# Mutating a minibinder against a DUF503 protein

The target is a DUF503 domain-containing protein from Candidatus Glassbacteria: MVIGVCTFDLYLAGIHSLKAKRGVLKRLKARIISKFNVSVAEVGAQDSWQRSRLAVAVVSNEQRFANQVLSKVSELVVSNGEVALIDQEMTFF

The starting design is a 94-residue minibinder: GKEVELILKQNEQLLKILEVLMRRFGKSDDEFKRAYRRKKDEVREYRSRFDSSSDSDDDDDDDDDDFFDELDDFLRRFFTQLFRFLRRYKRASS

Here is the predicted structure of the unmutated complex.
């Protein structure tokens, strides 16, 4: 079994409340989990309305498959339009 | 509903990840072993609660929203705890 984890440091331009941030993140997370068998949660920057750190995790028998899934998640995040990707880190265990 | 089921599936995947970590790194970590056993029981209980409540054709949306919020909060806390363990073992494995 291989564990793949990708963290996304996000900037949410034009967000002026925690409520608006939650809405943006809820839509992004819903889109991710609707397309991929992954787990998603905000793991940092919960107190900031313009920043978020999301973590996405996948478990697979094949590292190649886990890498492909996380790469497609990254493409979805970049194309979202409501967030800007500051940094990402992909790790396998 | 469907939203709740998706969160349950995420919880179950995180439990599988935690099991893998326990097998590789958790033999001498009592905090980790206790966390694994507790999360295993909690994940199974949430699945059981969902399965038994889904047999009812209950139109009360407030109950579904409350359960969803409870599961969402649990998922966030579970993933955050798991992430701390992953970082610890990343250092040990490099």
């Amino acid at each position: 079994m291989v564990i793949g984890v990708c963290t996304f440091d996000l900037y949410l331009a034009g967000i002026h409340s925690l409520k608006a941030k939650r809405g943006v993140l809820k839509r992004l997370k819903a889109r991710i989990i609707s397309k991929f068998n992954v787990s998603v949660a905000e793991v940092g920057a919960q107190d900031s309305w313009q920043r978020s750190r999301l973590a996405v995790a996948v478990v697979s028998n094949e590292q190649r498959f886990a890498n492909q899934v996380l790469s497609k998640v990254s493409e979805l995040v970049v194309s979202n339009g409501e967030v800007a990707l500051i940094d990402q880190e992909m790790t396998f265990f | 509903g469907k939203e709740v089921e998706l969160i349950l599936k995420q919880n179950e995947q995180l439990l599988k990840i935690l099991e893998v970590l326990m097998r590789r790194f958790g033999k001498s970590d009592d905090e980790f072993k206790r966390a694994y056993r507790r999360k295993k029981d909690e994940v199974r209980e949430y699945r059981s609660r969902f399965d038994s409540s889904s047999d009812s054709d209950d139109d009360d949306d407030d109950d579904d929203d409350d359960f969803f919020d409870e599961l969402d909060d649990f998922l966030r806390r579970f993933f955050t705890q798991l992430f701390r363990f992953l970082r610890r073992y990343k250092r040990a494995s490099s």

The site is a largely nonpolar face of the target's strands, including Ile3, Val5, Ala41, Ala55, Ala57, Val59 and Phe93, with polar Ser39 among them. Binder helices 1 and 3 lie against it. All structures and affinity changes here are computed rather than measured. Each mutant is built on and compared with the current lead, initially the starting design.

1. D72L replaces a helix 3 aspartate that grazes target Lys29. Predicted affinity decreases, so the mutation is dropped. Leu72 finds no lasting partner, and a negative charge may suit the neighborhood of that lysine better.

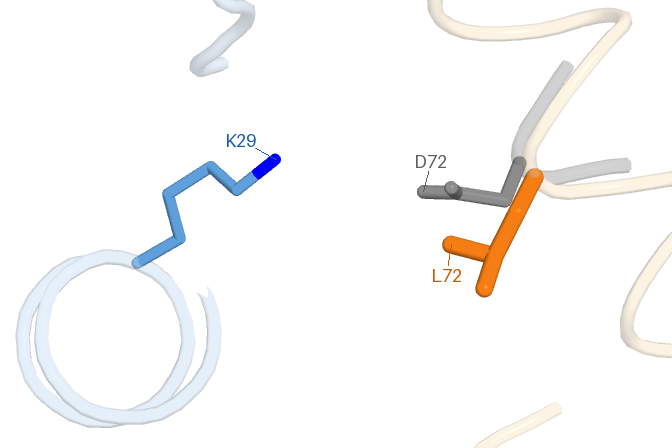
D72L beside target Lys29, with the old side chain gray, the new one orange and target residues blue. Only one of the repeated predictions is pictured each time, with dashes for its possible hydrogen bonds; only those that persist from model to model count as bonds in the text.

2. L21A shortens a helix 1 leucine resting on target Ile3. Predicted affinity holds about steady, and Leu21 stays. Ala21 hardly reaches Ile3, so this contact may be dispensable, or offset by rearranged hydrogen bonds from binder Gln10 and Gln13.

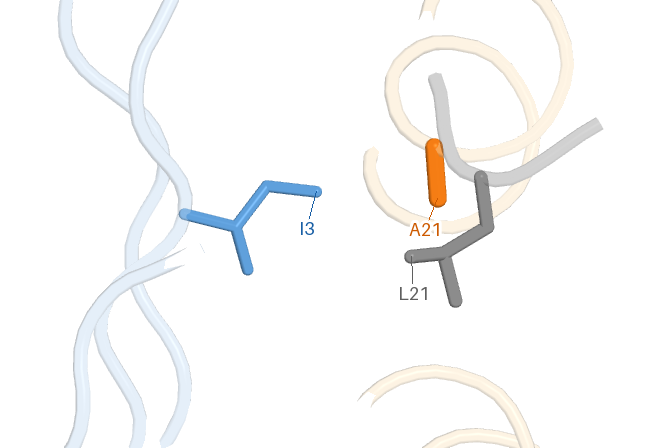
L21A with target Ile3.

3. F79W enlarges a helix 3 residue seated against target Ser39, Val40, Ala41, Ala55, Val56 and Ala57. The mutant is set aside because predicted affinity decreases. Trp79 adds contact with target Val43 and a hydrogen bond to Ser39, but binder Gln10 and Gln13 lose theirs to that serine. The larger ring may crowd its neighbors.

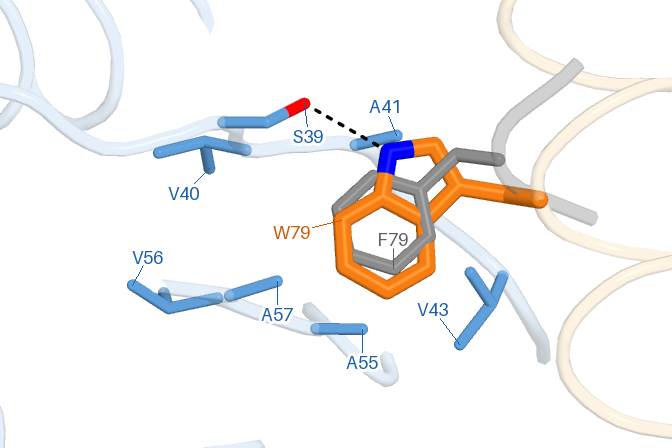
F79W among target residues including Ser39, Val43 and Ala55.

4. V20M lengthens a helix 1 valine touching target Met1 and Ile3. There is little change in predicted affinity, and the current lead stands. Met20 also reaches target Val59, while binder Gln13 stops packing there, perhaps an even trade.

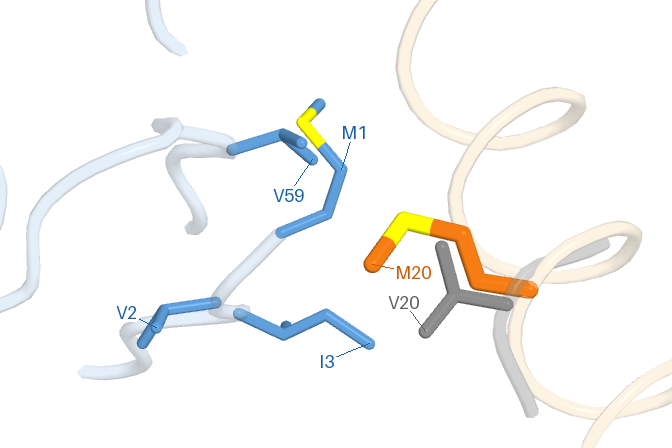
V20M with target Met1, Val2, Ile3 and Val59.

5. V20I adds one carbon to the same valine, beside target Met1 and Ile3. Predicted affinity increases, making this the current lead. Ile20 has the same partners, so the contacts alone do not explain the gain. Its branched shape may fill the space better than smaller valine or flexible methionine.

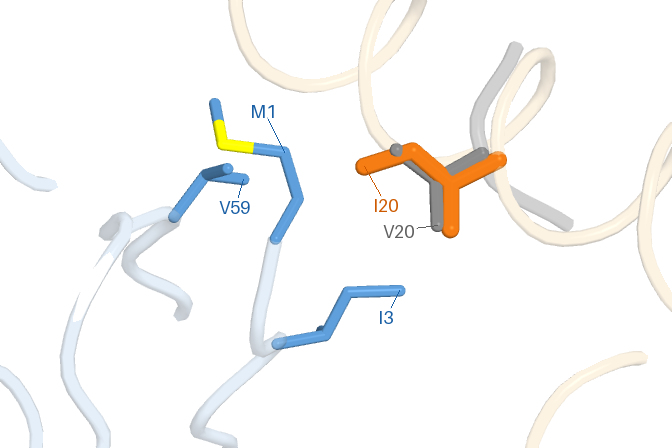
V20I with target Met1, Ile3 and Val59.

6. F79N puts a small amide in place of the ring covering the target patch around Ala41 and Ala55. Predicted affinity decreases sharply, and Phe79 stays. No reliable binding arrangement emerges, plausibly because a short polar side chain covers this nonpolar surface poorly.

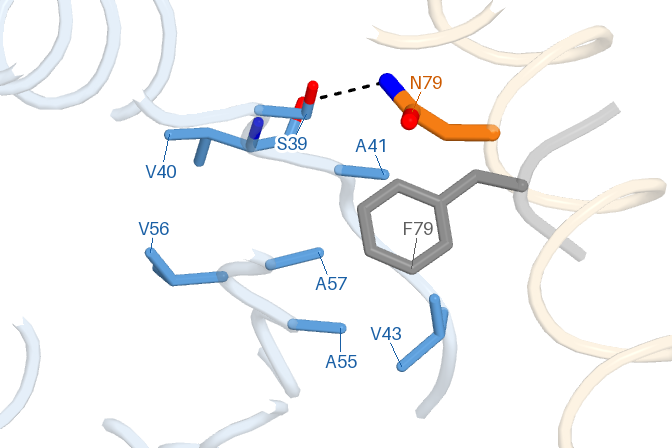
F79N with target residues including Ala41, Ala55 and Ala57.

7. L14Q+K90M changes Leu14, which leans on target Ser39, and Lys90, which touches target Thr91 and Phe93 and forms a salt bridge with Glu89. A large decrease in predicted affinity rules out the pair. Gln14 hydrogen-bonds to Ser39 while binder Gln10 and Gln13 lose their bonds to it, and Met90 retains only Phe93. Either disruption could be responsible.

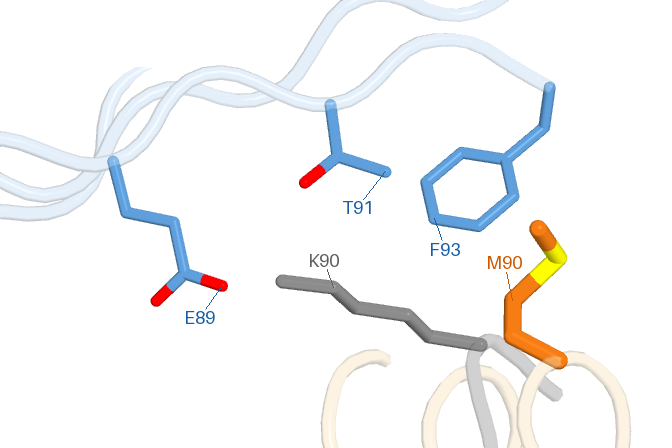
K90M with target Glu89, Thr91 and Phe93.

8. F79Y adds a hydroxyl to the ring lying over target Ala41, Ala55 and their neighbors. Predicted affinity decreases greatly, and the mutant is discarded. It cannot be placed on the target with confidence. Burying a hydroxyl in this mostly nonpolar patch is probably costly.

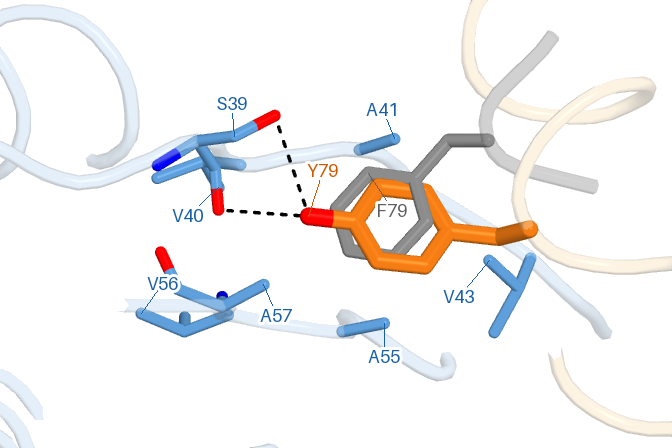
F79Y with target residues including Ser39, Ala41 and Ala55.

9. I17R replaces a helix 1 isoleucine that contacts target Ile3 and Val59. The result is a steep decrease in predicted affinity, so Ile17 remains. The modelled complex is uncertain, but a long, charged side chain likely fits badly against these hydrophobic residues.

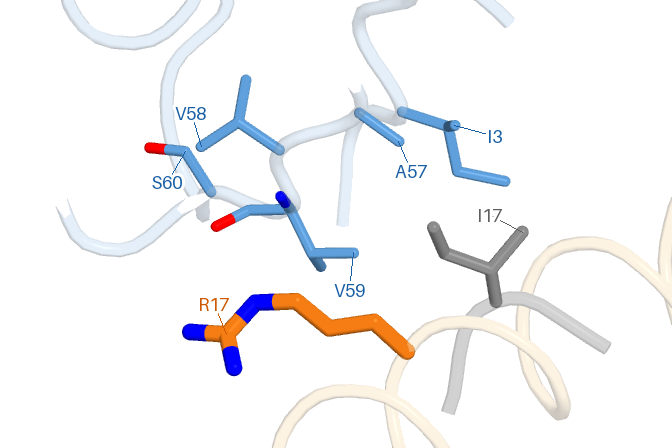
I17R laid onto the earlier design's pose, with target residues including Ile3 and Val59.

10. Q13R alters a helix 1 glutamine that hydrogen-bonds to target Ser39 and the Val59 backbone. Predicted affinity is essentially unchanged, as is the current lead. Arg13 still bonds to Ser39, lies against target Asn37 and Val38, and bonds to the Val38 backbone, apparently exchanging comparable interactions.

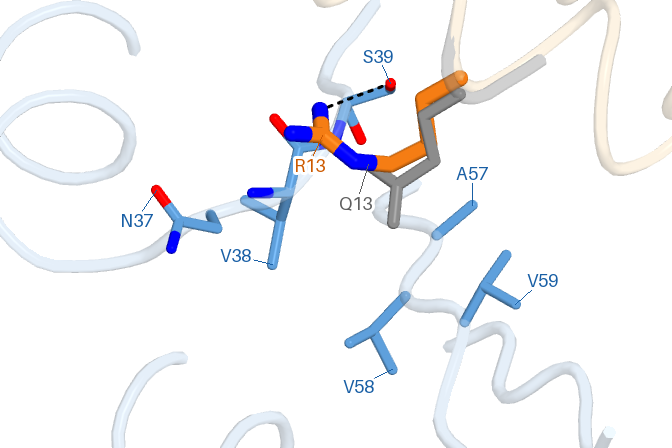
Q13R with target residues including Asn37, Val38, Ser39 and Val59.

11. R76Y replaces a helix 3 arginine in glancing contact with target Ala41, Glu42 and Gln46. Predicted affinity decreases substantially, and Arg76 is retained. Tyr76 settles against target Val43 and Gln46, but binder Gln13 and Lys16 lose contacts with target Val59, and Ile20 leaves target Ile3. Accommodating the ring may shift helix 1.

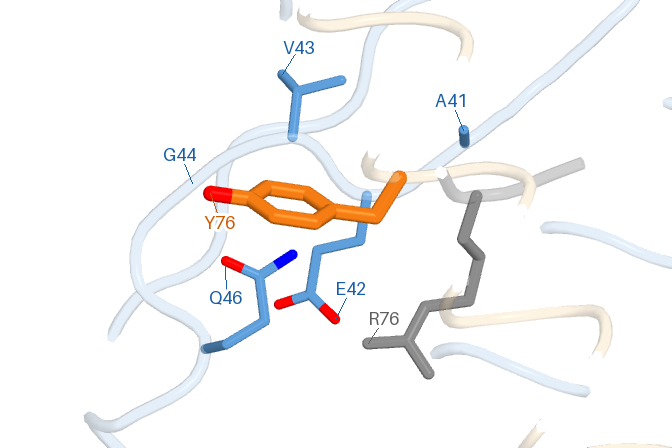
R76Y with target residues including Glu42, Val43 and Gln46.

12. Q13L+R88A changes the glutamine bonded to target Ser39 and Val59, along with a helix 3 arginine lacking stable target contact. Predicted affinity increases, and both mutations join the current lead. Leu13 nestles against target Val38 and Val59, while Ala88 stays clear of the target. Nonpolar packing may outweigh the lost hydrogen bonds, although neither mutation is tested alone.

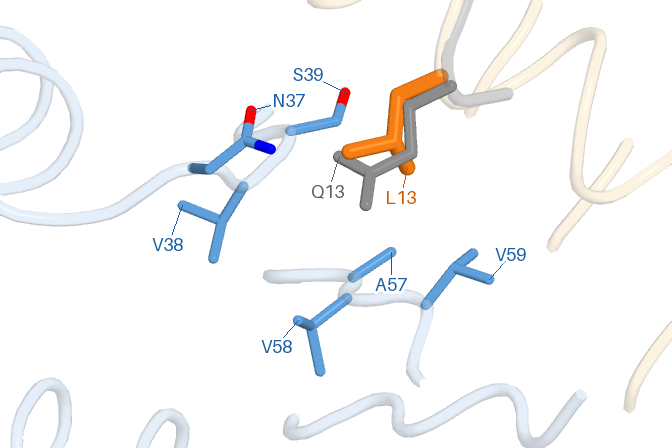
Q13L with target residues including Val38, Ser39 and Val59.

13. R24E reverses the charge of a helix 1 arginine that hydrogen-bonds to the backbones of target Met1 and Phe93. With predicted affinity decreasing, Arg24 stays. Glu24 makes no persistent contact, probably because glutamate cannot donate the bonds that held the target's two chain ends.

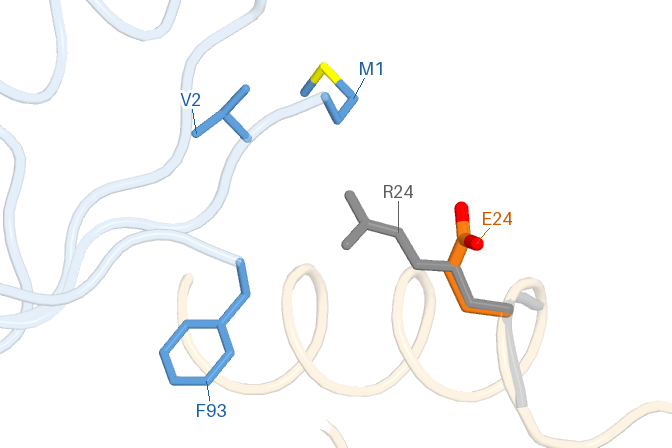
R24E with target Met1, Val2 and Phe93.

14. L75Y+F79Y replaces Leu75, which skims target Ser39, Val40 and Ala41, and Phe79, which covers that strand and its neighbor. Predicted affinity decreases by a wide margin, and the pair is rejected. Tyr75 only brushes Ala41. Tyr79 hydrogen-bonds to Ser39, but binder Leu14 and Ile17 lose packing contacts. Since F79Y is already harmful alone, the effect of L75Y is unclear.

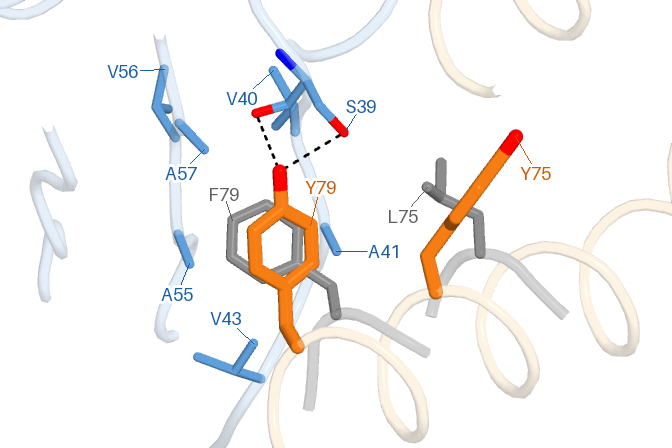
L75Y+F79Y with target residues including Ser39, Val40 and Ala41.

15. F79M substitutes a flexible chain for the ring spanning target Ser39 to Ala41 and Ala55 to Ala57. An increase in predicted affinity makes this the current lead. Met79 gives up target Val56 and reaches Val43, and binder Leu75 now rests on Ala41. Methionine may mold to the patch without the bulk of tryptophan or the polar groups of asparagine and tyrosine.

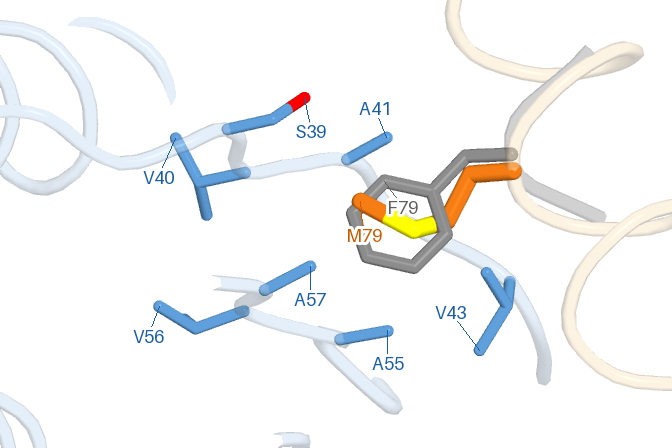
F79M with target residues including Ala41, Val43 and Ala55.

16. R87P+K90L changes two helix 3 residues: Arg87, with no regular target partner, and Lys90, now only brushing target Thr91 and Phe93. Predicted affinity decreases, so neither is kept. Leu90 meets Phe93, while binder Tyr89 loses contact with it. Proline may distort the helix, but the two effects cannot be separated.

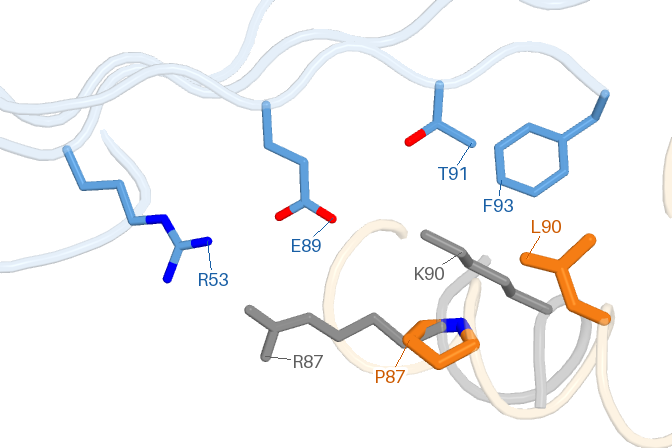
R87P+K90L with target Arg53, Glu89, Thr91 and Phe93.

17. F68Y adds a hydroxyl to a helix 3 ring without sustained target contact. Predicted affinity stays level, and the mutation is not adopted. Tyr68 is likewise unengaged, and a new salt bridge between binder Asp72 and target Lys29 brings no evident net benefit.

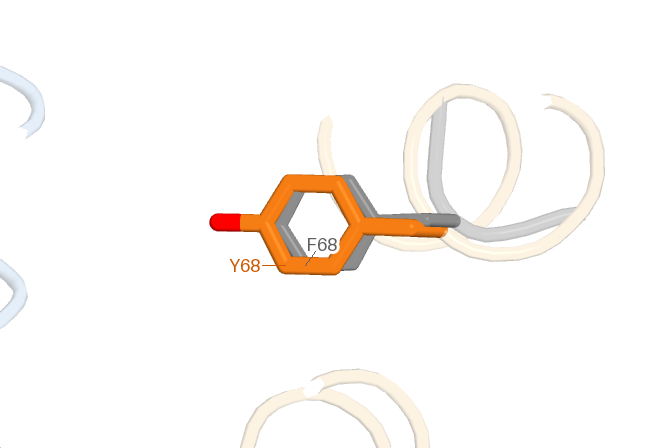
F68Y, with no target residue near enough to draw.

18. R24E+F83M changes the arginine bonded to target Met1 and Phe93 and a helix 3 ring lying on target Val5 and Thr7. Predicted affinity is about the same, leaving the current lead in place. Glu24 again loses its bonds, while Met83 touches target Thr7, Val43 and Ala55. F83M may offset the cost of R24E, though that cost was seen on an earlier lead.

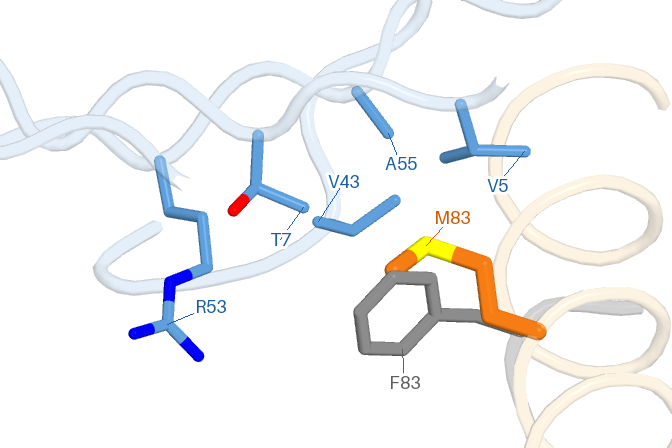
F83M with target residues including Val5, Thr7, Val43 and Ala55.

19. S48A removes a hydroxyl from a helix 2 serine with no consistent target contact. No appreciable shift in predicted affinity follows, and Ser48 stays. Ala48 also lies away from the target, which probably explains the indifference.

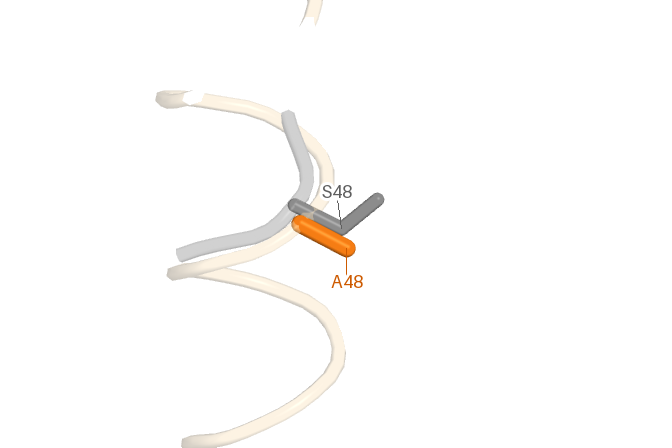
S48A, with no target residue close enough to show.

The best design carries Q13L+V20I+F79M+R88A, and its predicted affinity is far higher than at the start, with a confidently modelled interface. Its sequence is: GKEVELILKQNELLLKILEILMRRFGKSDDEFKRAYRRKKDEVREYRSRFDSSSDSDDDDDDDDDDFFDELDDFLRRFMTQLFRFLRAYKRASS

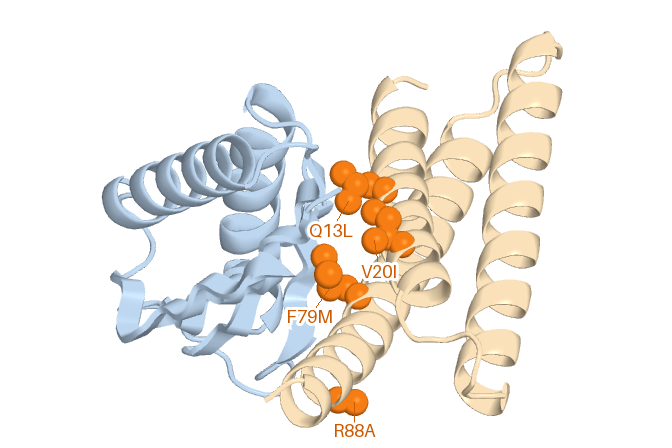
The final complex, with the target pale blue, the binder pale orange and the mutated side chains as orange spheres.

For this target, the predictions favor well-fitted nonpolar side chains along two binder helices. On helix 1, Ile17 and Ile20 cover the area around target Ile3, and Leu13, whose apparent benefit is seen only alongside R88A, meets target Val38. On helix 3, position 79 does best with methionine, followed by phenylalanine, while Phe83 covers target Val5 and Thr7, and Leu86 and Tyr89 meet target Phe93. Polar anchors complete the interface: binder Gln10 bonds to target Ser39 and Val40, and position 24 appears to want a hydrogen-bond donor such as arginine.

The predictions also favor keeping binder Asp72 and Arg76, despite their light contacts. They disfavor arginine at 17, glutamate alone at 24, and oversized or polar residues at 79. A new hydrogen bond to target Ser39 appears to be a poor bargain when it displaces the contacts around it.